The target is an expansin EXLX1 family cellulose-binding protein from Streptomyces.

Target sequence: MPPRRRRPRTAGLRPDRRPRGRPGAHHLDAGEPGPRRTRLRYKEGSTQWWCGIQVRNHRNPVATLEVRTGTTWRQLPRQEYNYFVSADGAGCGSDIRVKDIHGQTLTDTGIALTPNVDQPGRAQFTKR

Starting binder sequence: QDFDAVLRFFRRLSRAKQREMLADLRRLARAGQTEFYGPGPILYQLTPEELRRVVREAERILA

This is the structural model for those sequences.
Amino acid sequence: MPPRRRRPRTAGLRPDRRPRGRPGAHHLDAGEPGPRRTRLRYKEGSTQWWCGIQVRNHRNPVATLEVRTGTTWRQLPRQEYNYFVSADGAGCGSDIRVKDIHGQTLTDTGIALTPNVDQPGRAQFTKR
Amino acid sequence: QDFDAVLRFFRRLSRAKQREMLADLRRLARAGQTEFYGPGPILYQLTPEELRRVVREAERILA
Repeated sequence: MPPRRRRPRTAGLRPDRRPRGRPGAHHLDAGEPGPRRTRLRYKEGSTQWWCGIQVRNHRNPVATLEVRTGTTWRQLPRQEYNYFVSADGAGCGSDIRVKDIHGQTLTDTGIALTPNVDQPGRAQFTKR
Repeated sequence: QDFDAVLRFFRRLSRAKQREMLADLRRLARAGQTEFYGPGPILYQLTPEELRRVVREAERILA
């Protein structure tokens, strides 16, 4: 029976280093509409072999996140810190489809596989 | 050592996959991201110099 290896390199559970800058918006200015776009962020260390994707600046709680794999969509499991993880790299750098708890769906294309950068989505959920 | 492990993995890839991985490695090097995930959820940890050397070696292998 082999001893359990020390897990210093578990890809899916390493705490993220916080970037400089603000967290996603949590309030609205009185004279401005709410946040106009979601933001998408790849976790530090993400590559085509493994990635974590976080949705930020969302008006409503996020229920699911899917990535395009060829002609289909794969739902990614939510992991710690609200990263949705592709542990085998499928869909990393591909299109991303997010659904809120109310069933609203947003699809984003062209989100580069660039770790630790908040990238603007094309749209935002309608607040409910 | 992670330097050797990354290159050993790179050498086993098809040419198409090597081109994809080299693009990732260049992106990581430009961003200063010296810790990154490989296949089989292995986290590679390199120094900045080692990452630059990995990029050079990968370029040589594909030449």

Every structure and outcome described here comes from a model's prediction, and none from an experiment.

## Step 1: L43D

L43 lies in the binder's second strand. Its contacts are unknown, because the starting design has no reliably modelled position on the target. L43D is predicted to weaken binding. The variant cannot be placed either, so no contact explains the difference, and the starting design remains the parent.

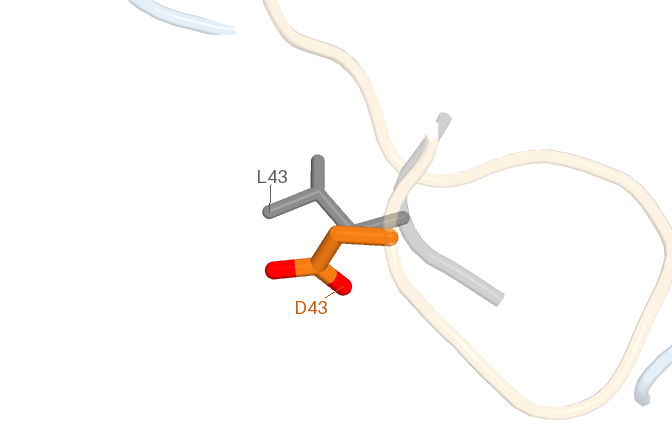
L43D, with the old binder laid onto the new pose; old side chains are gray, new ones orange and target residues blue, though none is near enough to draw here. These views use one predicted model apiece and draw its polar contacts as dashes; a bond that most other predictions lack is treated as absent in the text.

## Step 2: D24E

D24, in the binder's second helix, likewise has no known partner. For the D24E variant, the interface is predicted to bind worse. The mutation keeps the charge and adds one methylene, but the binder's placement stays uncertain and offers no explanation. The parent is kept.

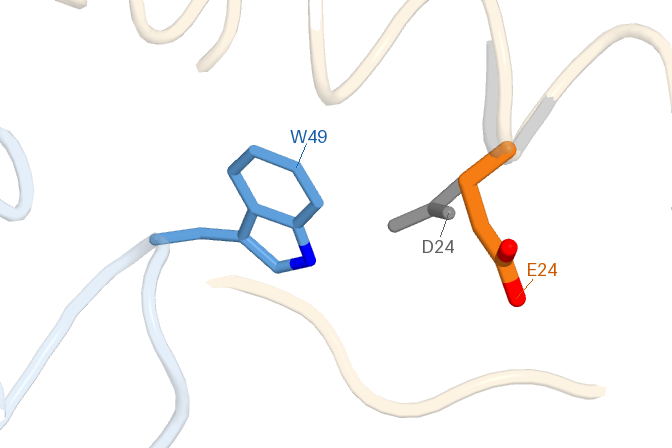
D24E near target W49, with the old binder laid onto the new pose.

## Step 3: L28F

L28 sits one turn further along the same helix, again without assignable contacts. After L28F, the binder is expected to bind tighter. A credible complex now emerges, with F28 resting against target T47. The broad ring plausibly covers the threonine better than leucine can, helping the binder settle in one orientation. This variant becomes the parent.

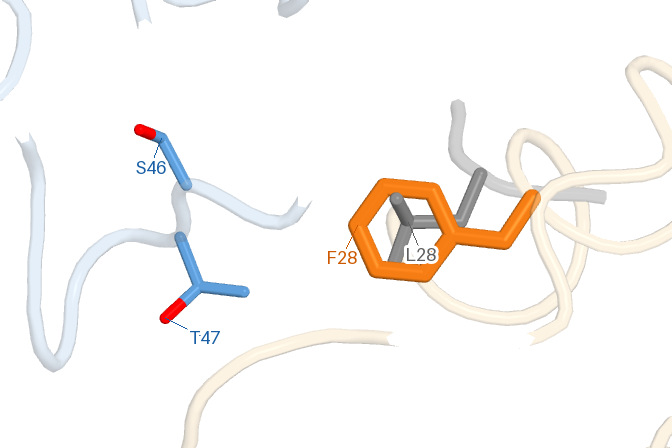
L28F with target S46 and T47.

## Step 4: Y37Q

Y37, in the binder's first strand, hydrogen-bonds to the backbone of target R14 and lies against target G45 and W50. Its own backbone forms hydrogen bonds with the G45 backbone and with T47. With Y37Q, predicted binding deteriorates sharply versus the parent, and the complex loses its defined arrangement. Glutamine can form hydrogen bonds, but it probably lacks the reach and flat surface that let tyrosine tie these target loops together. The mutation is dropped.

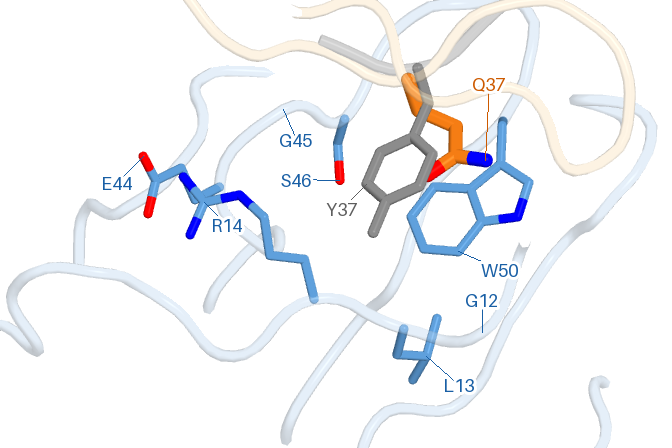
Y37Q laid onto the parent's pose, among target G12, L13, R14, E44, G45, S46 and W50.

## Step 5: L43E

In the current parent, binder L43 leans on target R14. Predicted binding after L43E is weaker, and the variant has no dependable placement. An acid beside an arginine looks attractive, but an arginine also has a hydrocarbon stem, and leucine may suit this spot by fitting against it. Leucine stays.

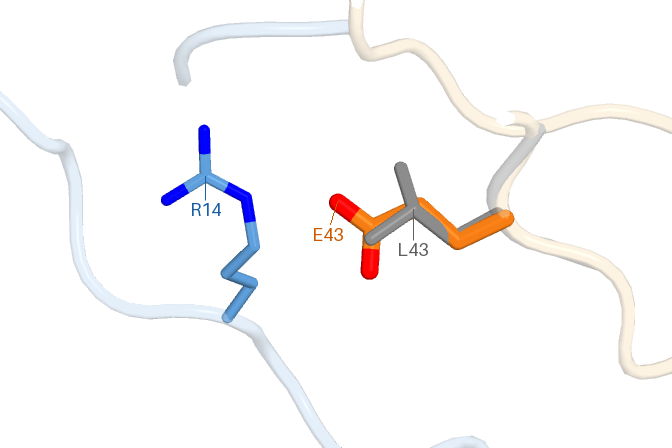
L43E laid onto the parent's pose, beside target R14.

## Step 6: E35A

Binder E35, in the first strand, forms a salt bridge with target R14. Following E35A, the complex is predicted to be about equally stable. Alanine only grazes target G45. Binder Y37 trades its hydrogen bond to the R14 backbone for one to target K43, and binder L43 loses contact with R14. The new bond may offset the losses, or the salt bridge may contribute little. The parent keeps E35.

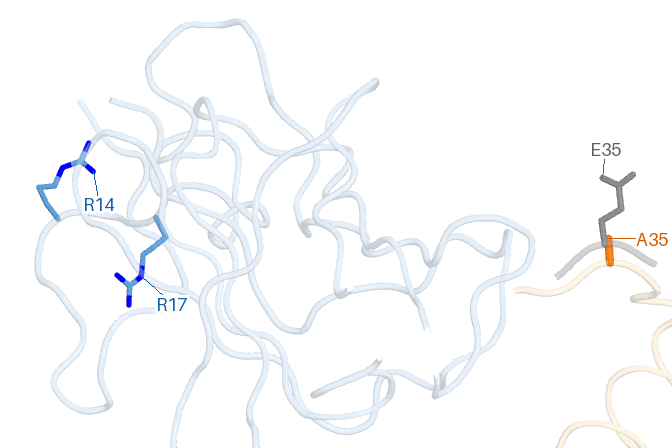
E35A with target R14 and R17.

## Step 7: G32A

G32 lies in the binder loop between the second helix and first strand, and makes no consistent contact with the target. G32A is predicted to weaken binding, and the binder's position becomes uncertain. No lost side-chain contact accounts for this. Glycine allows backbone angles that are costly for alanine, and the loop may need them to align helix and strand. Glycine is retained.

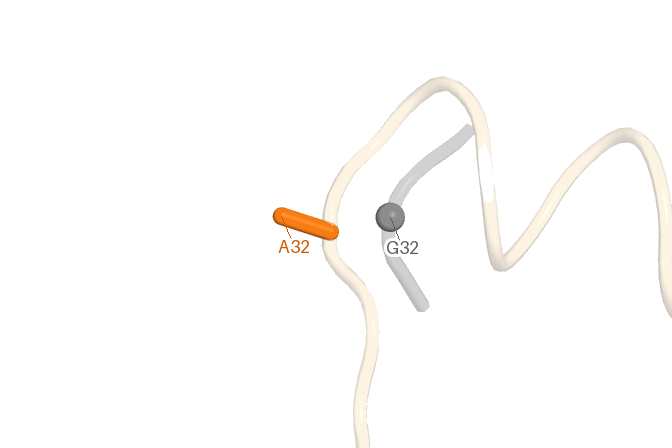
G32A, with no target residue close enough to draw.

## Step 8: G40S

G40, in the loop between the binder's strands, just brushes target A87. For the G40S variant, the interface is predicted to bind much as before. Serine sits more fully against A87, while binder D24 loses a hydrogen bond to target Q48 and binder P41 loses contact with target W50. The gain and losses seem to cancel, and the parent is unchanged.

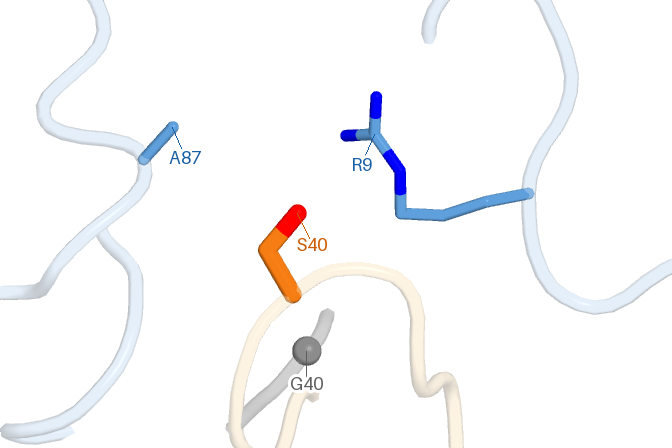
G40S with target R9 and A87.

## Step 9: F36N

Binder F36, in the first strand, covers target G45 and T47. After F36N, the binder is expected to bind far more loosely, and no clear binding arrangement survives. A target glycine leaves its backbone open to a flat ring, and the smaller, polar asparagine probably cannot supply that cover. F36 stays.

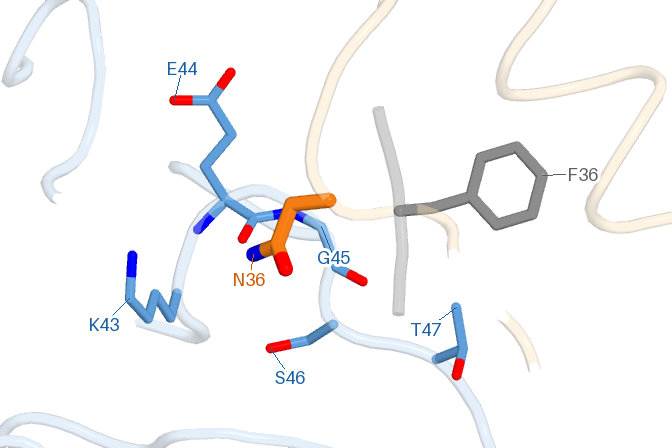
F36N laid onto the parent's pose, beside target K43, E44, G45, S46 and T47.

## Step 10: P41G

P41 begins the binder's second strand and rests on target W50. With P41G, predicted binding improves over the parent. Glycine makes only glancing contact with target W50 and A87, and binder F36 loses its contact with target T47, so the contacts alone do not explain the gain. Removing the proline ring may free the backbone to adjust to the target. The variant becomes the parent.

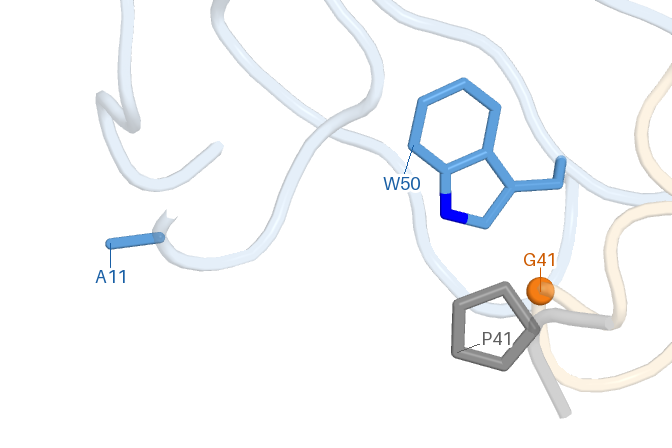
P41G with target A11 and W50.

## Step 11: Y37L

Binder Y37 still links target R14, G45, T47 and W50 through hydrogen bonds and packing. Predicted binding after Y37L is much weaker, and the binder can no longer be placed with confidence. Neither a polar nor an aliphatic substitute has stood in for tyrosine, which suggests that the site needs its ring, its hydroxyl or both. Tyrosine is kept.

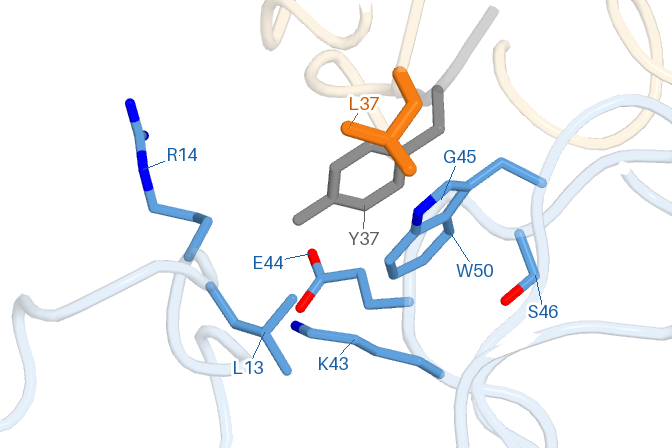
Y37L laid onto the parent's pose, among target L13, R14, K43, E44, G45, S46 and W50.

## Step 12: G41H

Binder G41 has only slight contact with target W50 and A87. Following G41H, the complex is predicted to be less stable. Yet histidine hydrogen-bonds to the backbone of target W49 and lies against target W49 and D88. These additions presumably do not repay the cost of fitting a side chain here or losing glycine's flexibility. The parent stands.

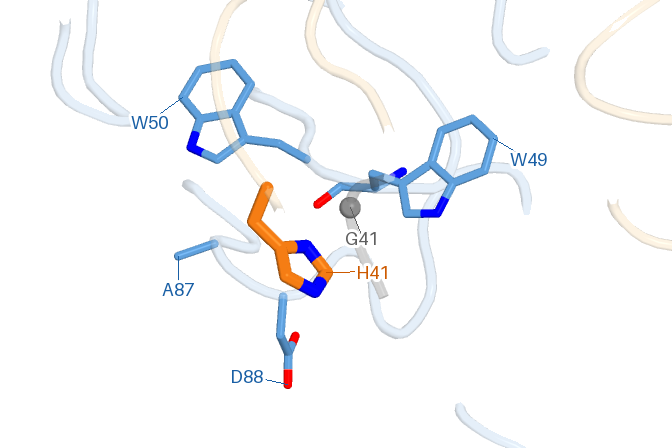
G41H with target W49, W50, A87 and D88.

## Step 13: G41A

Binder G41, still skimming target W50 and A87, now receives only a methyl group. G41A is predicted to weaken binding. Alanine makes marginal contact with W50, and binder F36 regains target T47. Since glycine outperforms proline, histidine and even alanine, its backbone freedom or lack of bulk appears to matter more than local contact. G41 remains.

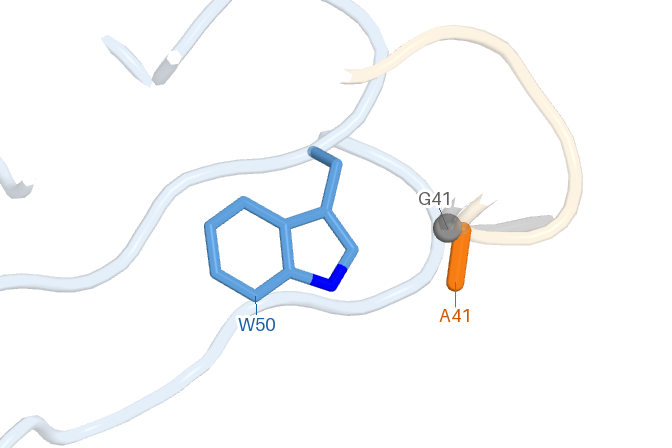
G41A near target W50, with the old binder laid onto the new pose.

## Step 14: D24E

In a parent that now carries F28 and G41, binder D24 hardly reaches target Q48. For the D24E variant, the interface is predicted to bind far better. E24 lies against target T47 and Q48 and hydrogen-bonds to both the backbone and side chain of Q48. The extra methylene seems to close the gap.

The same mutation was unfavorable in step 2. Added reach probably pays only once the helix is held beside its partner. The variant becomes the parent.

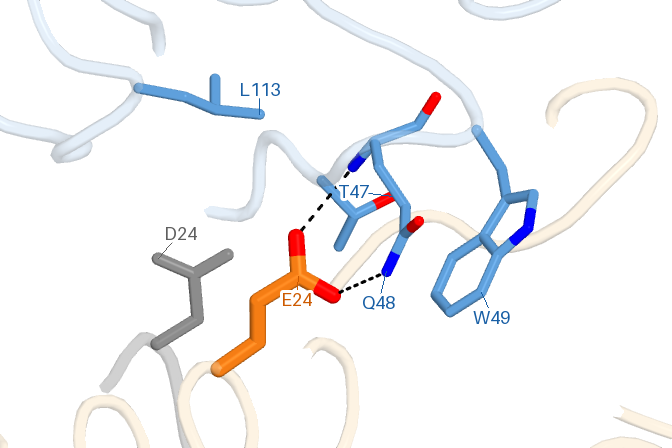
D24E with target T47, Q48, W49 and L113.

## Step 15: F9Q

F9, in the binder's first helix, sits against target W49. After F9Q, the binder is expected to bind tighter. Glutamine keeps the W49 contact, while binder K17 and M21 move into contact with target Q48, and K17 also hydrogen-bonds to it through its own backbone. The slimmer side chain may let the second helix draw closer to the target. Q9 is carried forward.

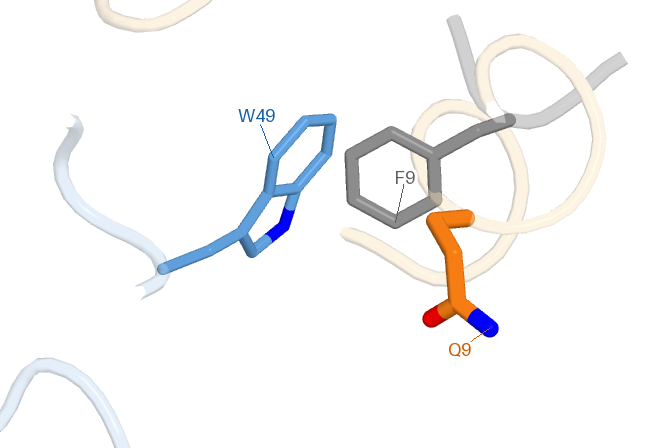
F9Q beside target W49.

## Step 16: P39L

Binder P39, at the end of the first strand, also contacts target W49. With P39L, predicted binding holds roughly steady versus the parent. Leucine keeps that contact and extends to target D88, but a nonpolar group probably gains little beside a carboxylate. The parent keeps proline.

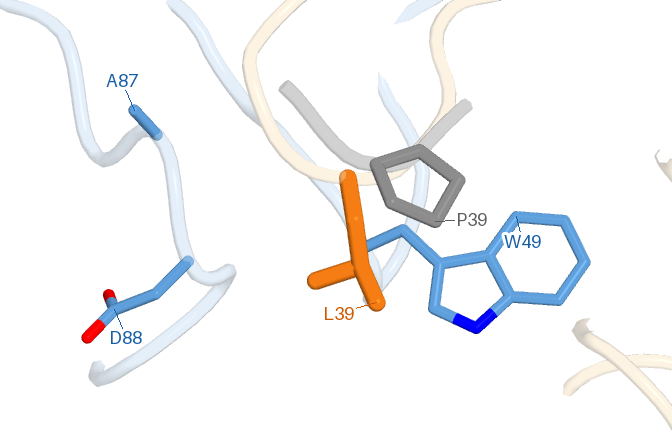
P39L with target W49, A87 and D88.

## Step 17: L43F

Binder L43 again lies along target R14. Predicted binding after L43F is much weaker. Phenylalanine still meets R14, but binder Q9 loses target W49, and binder K17 loses both its packing and its hydrogen bond with target Q48. The larger ring may shift the binder enough to undo distant contacts. Together with the two acids tried here, this points to a need for a nonpolar side chain of moderate size. Leucine stays.

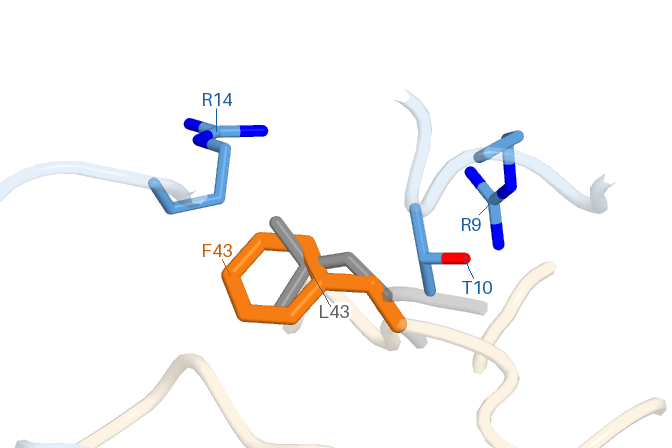
L43F with target R9, T10 and R14.

## Step 18: F10I

F10, in the binder's first helix, lies at the fringe of target W49. Following F10I, the complex is predicted to be about as stable as before. Isoleucine makes firmer contact with W49, but the backbone hydrogen bond between binder G40 and target A87 disappears. One change may balance the other, and the mutation is not adopted.

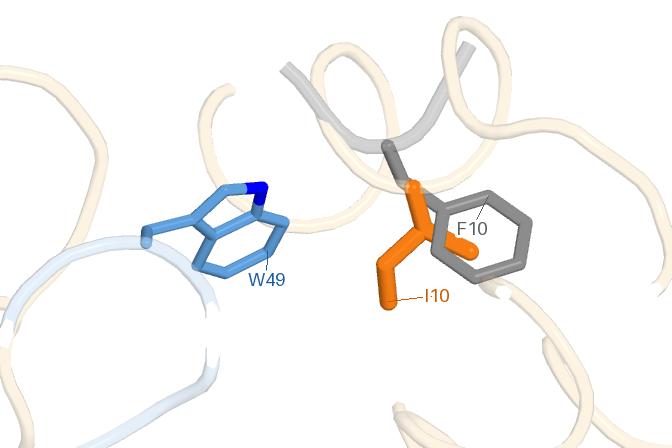
F10I beside target W49.

## Step 19: Q1L

Q1, at the binder's amino terminus, makes faint contact with target R6. Q1L is predicted to leave binding essentially as it is. Leucine finds no lasting partner, although binder Q33 gains a hydrogen bond to target E44. The chain end probably lies too far toward the periphery to matter much. The parent is kept.

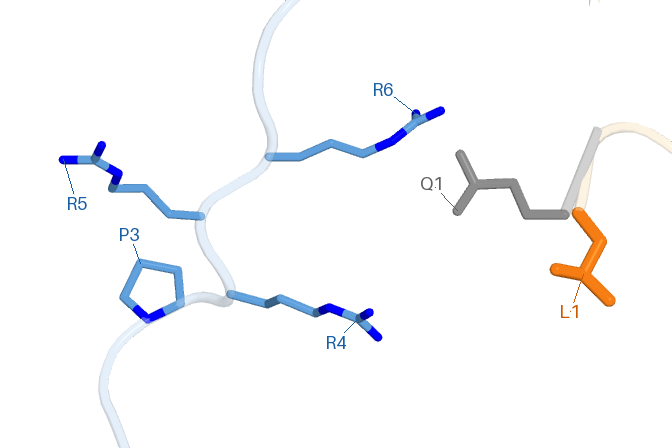
Q1L with target P3, R4, R5 and R6.

## The resulting design

The best design carries L28F, P41G, D24E and F9Q. It is predicted to bind far better than the starting design, and its interface is modelled with confidence.

Final binder sequence: QDFDAVLRQFRRLSRAKQREMLAELRRFARAGQTEFYGPGGILYQLTPEELRRVVREAERILA

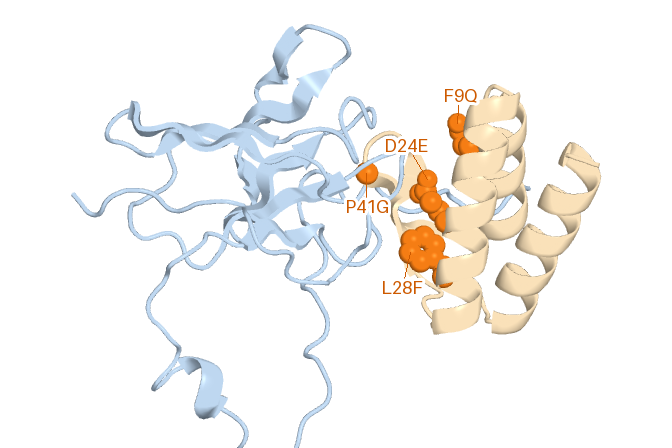
The whole final complex, with the target pale blue, the binder pale orange and the side chains that differ from the start as orange spheres.

## What the target asks of a binder

The predictions favor a binder that grips the target loop from E44 to W50 and also reaches target R14. In the binder's first strand, they favor phenylalanine at 36 over target G45 and T47, and tyrosine at 37 against G45 and W50, with a hydrogen bond to the R14 backbone. In the second helix, they favor phenylalanine at 28, against target G45, T47 and P115. Once the helix is positioned, they favor glutamate at 24, long enough to hydrogen-bond to target Q48.

Target W49 is surrounded by binder Q9, L13, M21, P39 and Y44, and at position 9 glutamine is preferred to phenylalanine. Binder 43 does best as leucine against target R14, and positions 32 and 41 as glycine. The salt bridges from binder E35 to target R14 and R17 appear less important, since alanine was tolerated there in an earlier parent.

The predictions argue against removing the rings at 36 and 37, placing an acid or a bulky ring at 43, and adding side chains at 32 or 41. Extra contact at 10, 39 or 40 brings no clear predicted benefit, so a new contact is best judged together with what it costs the rest of the interface.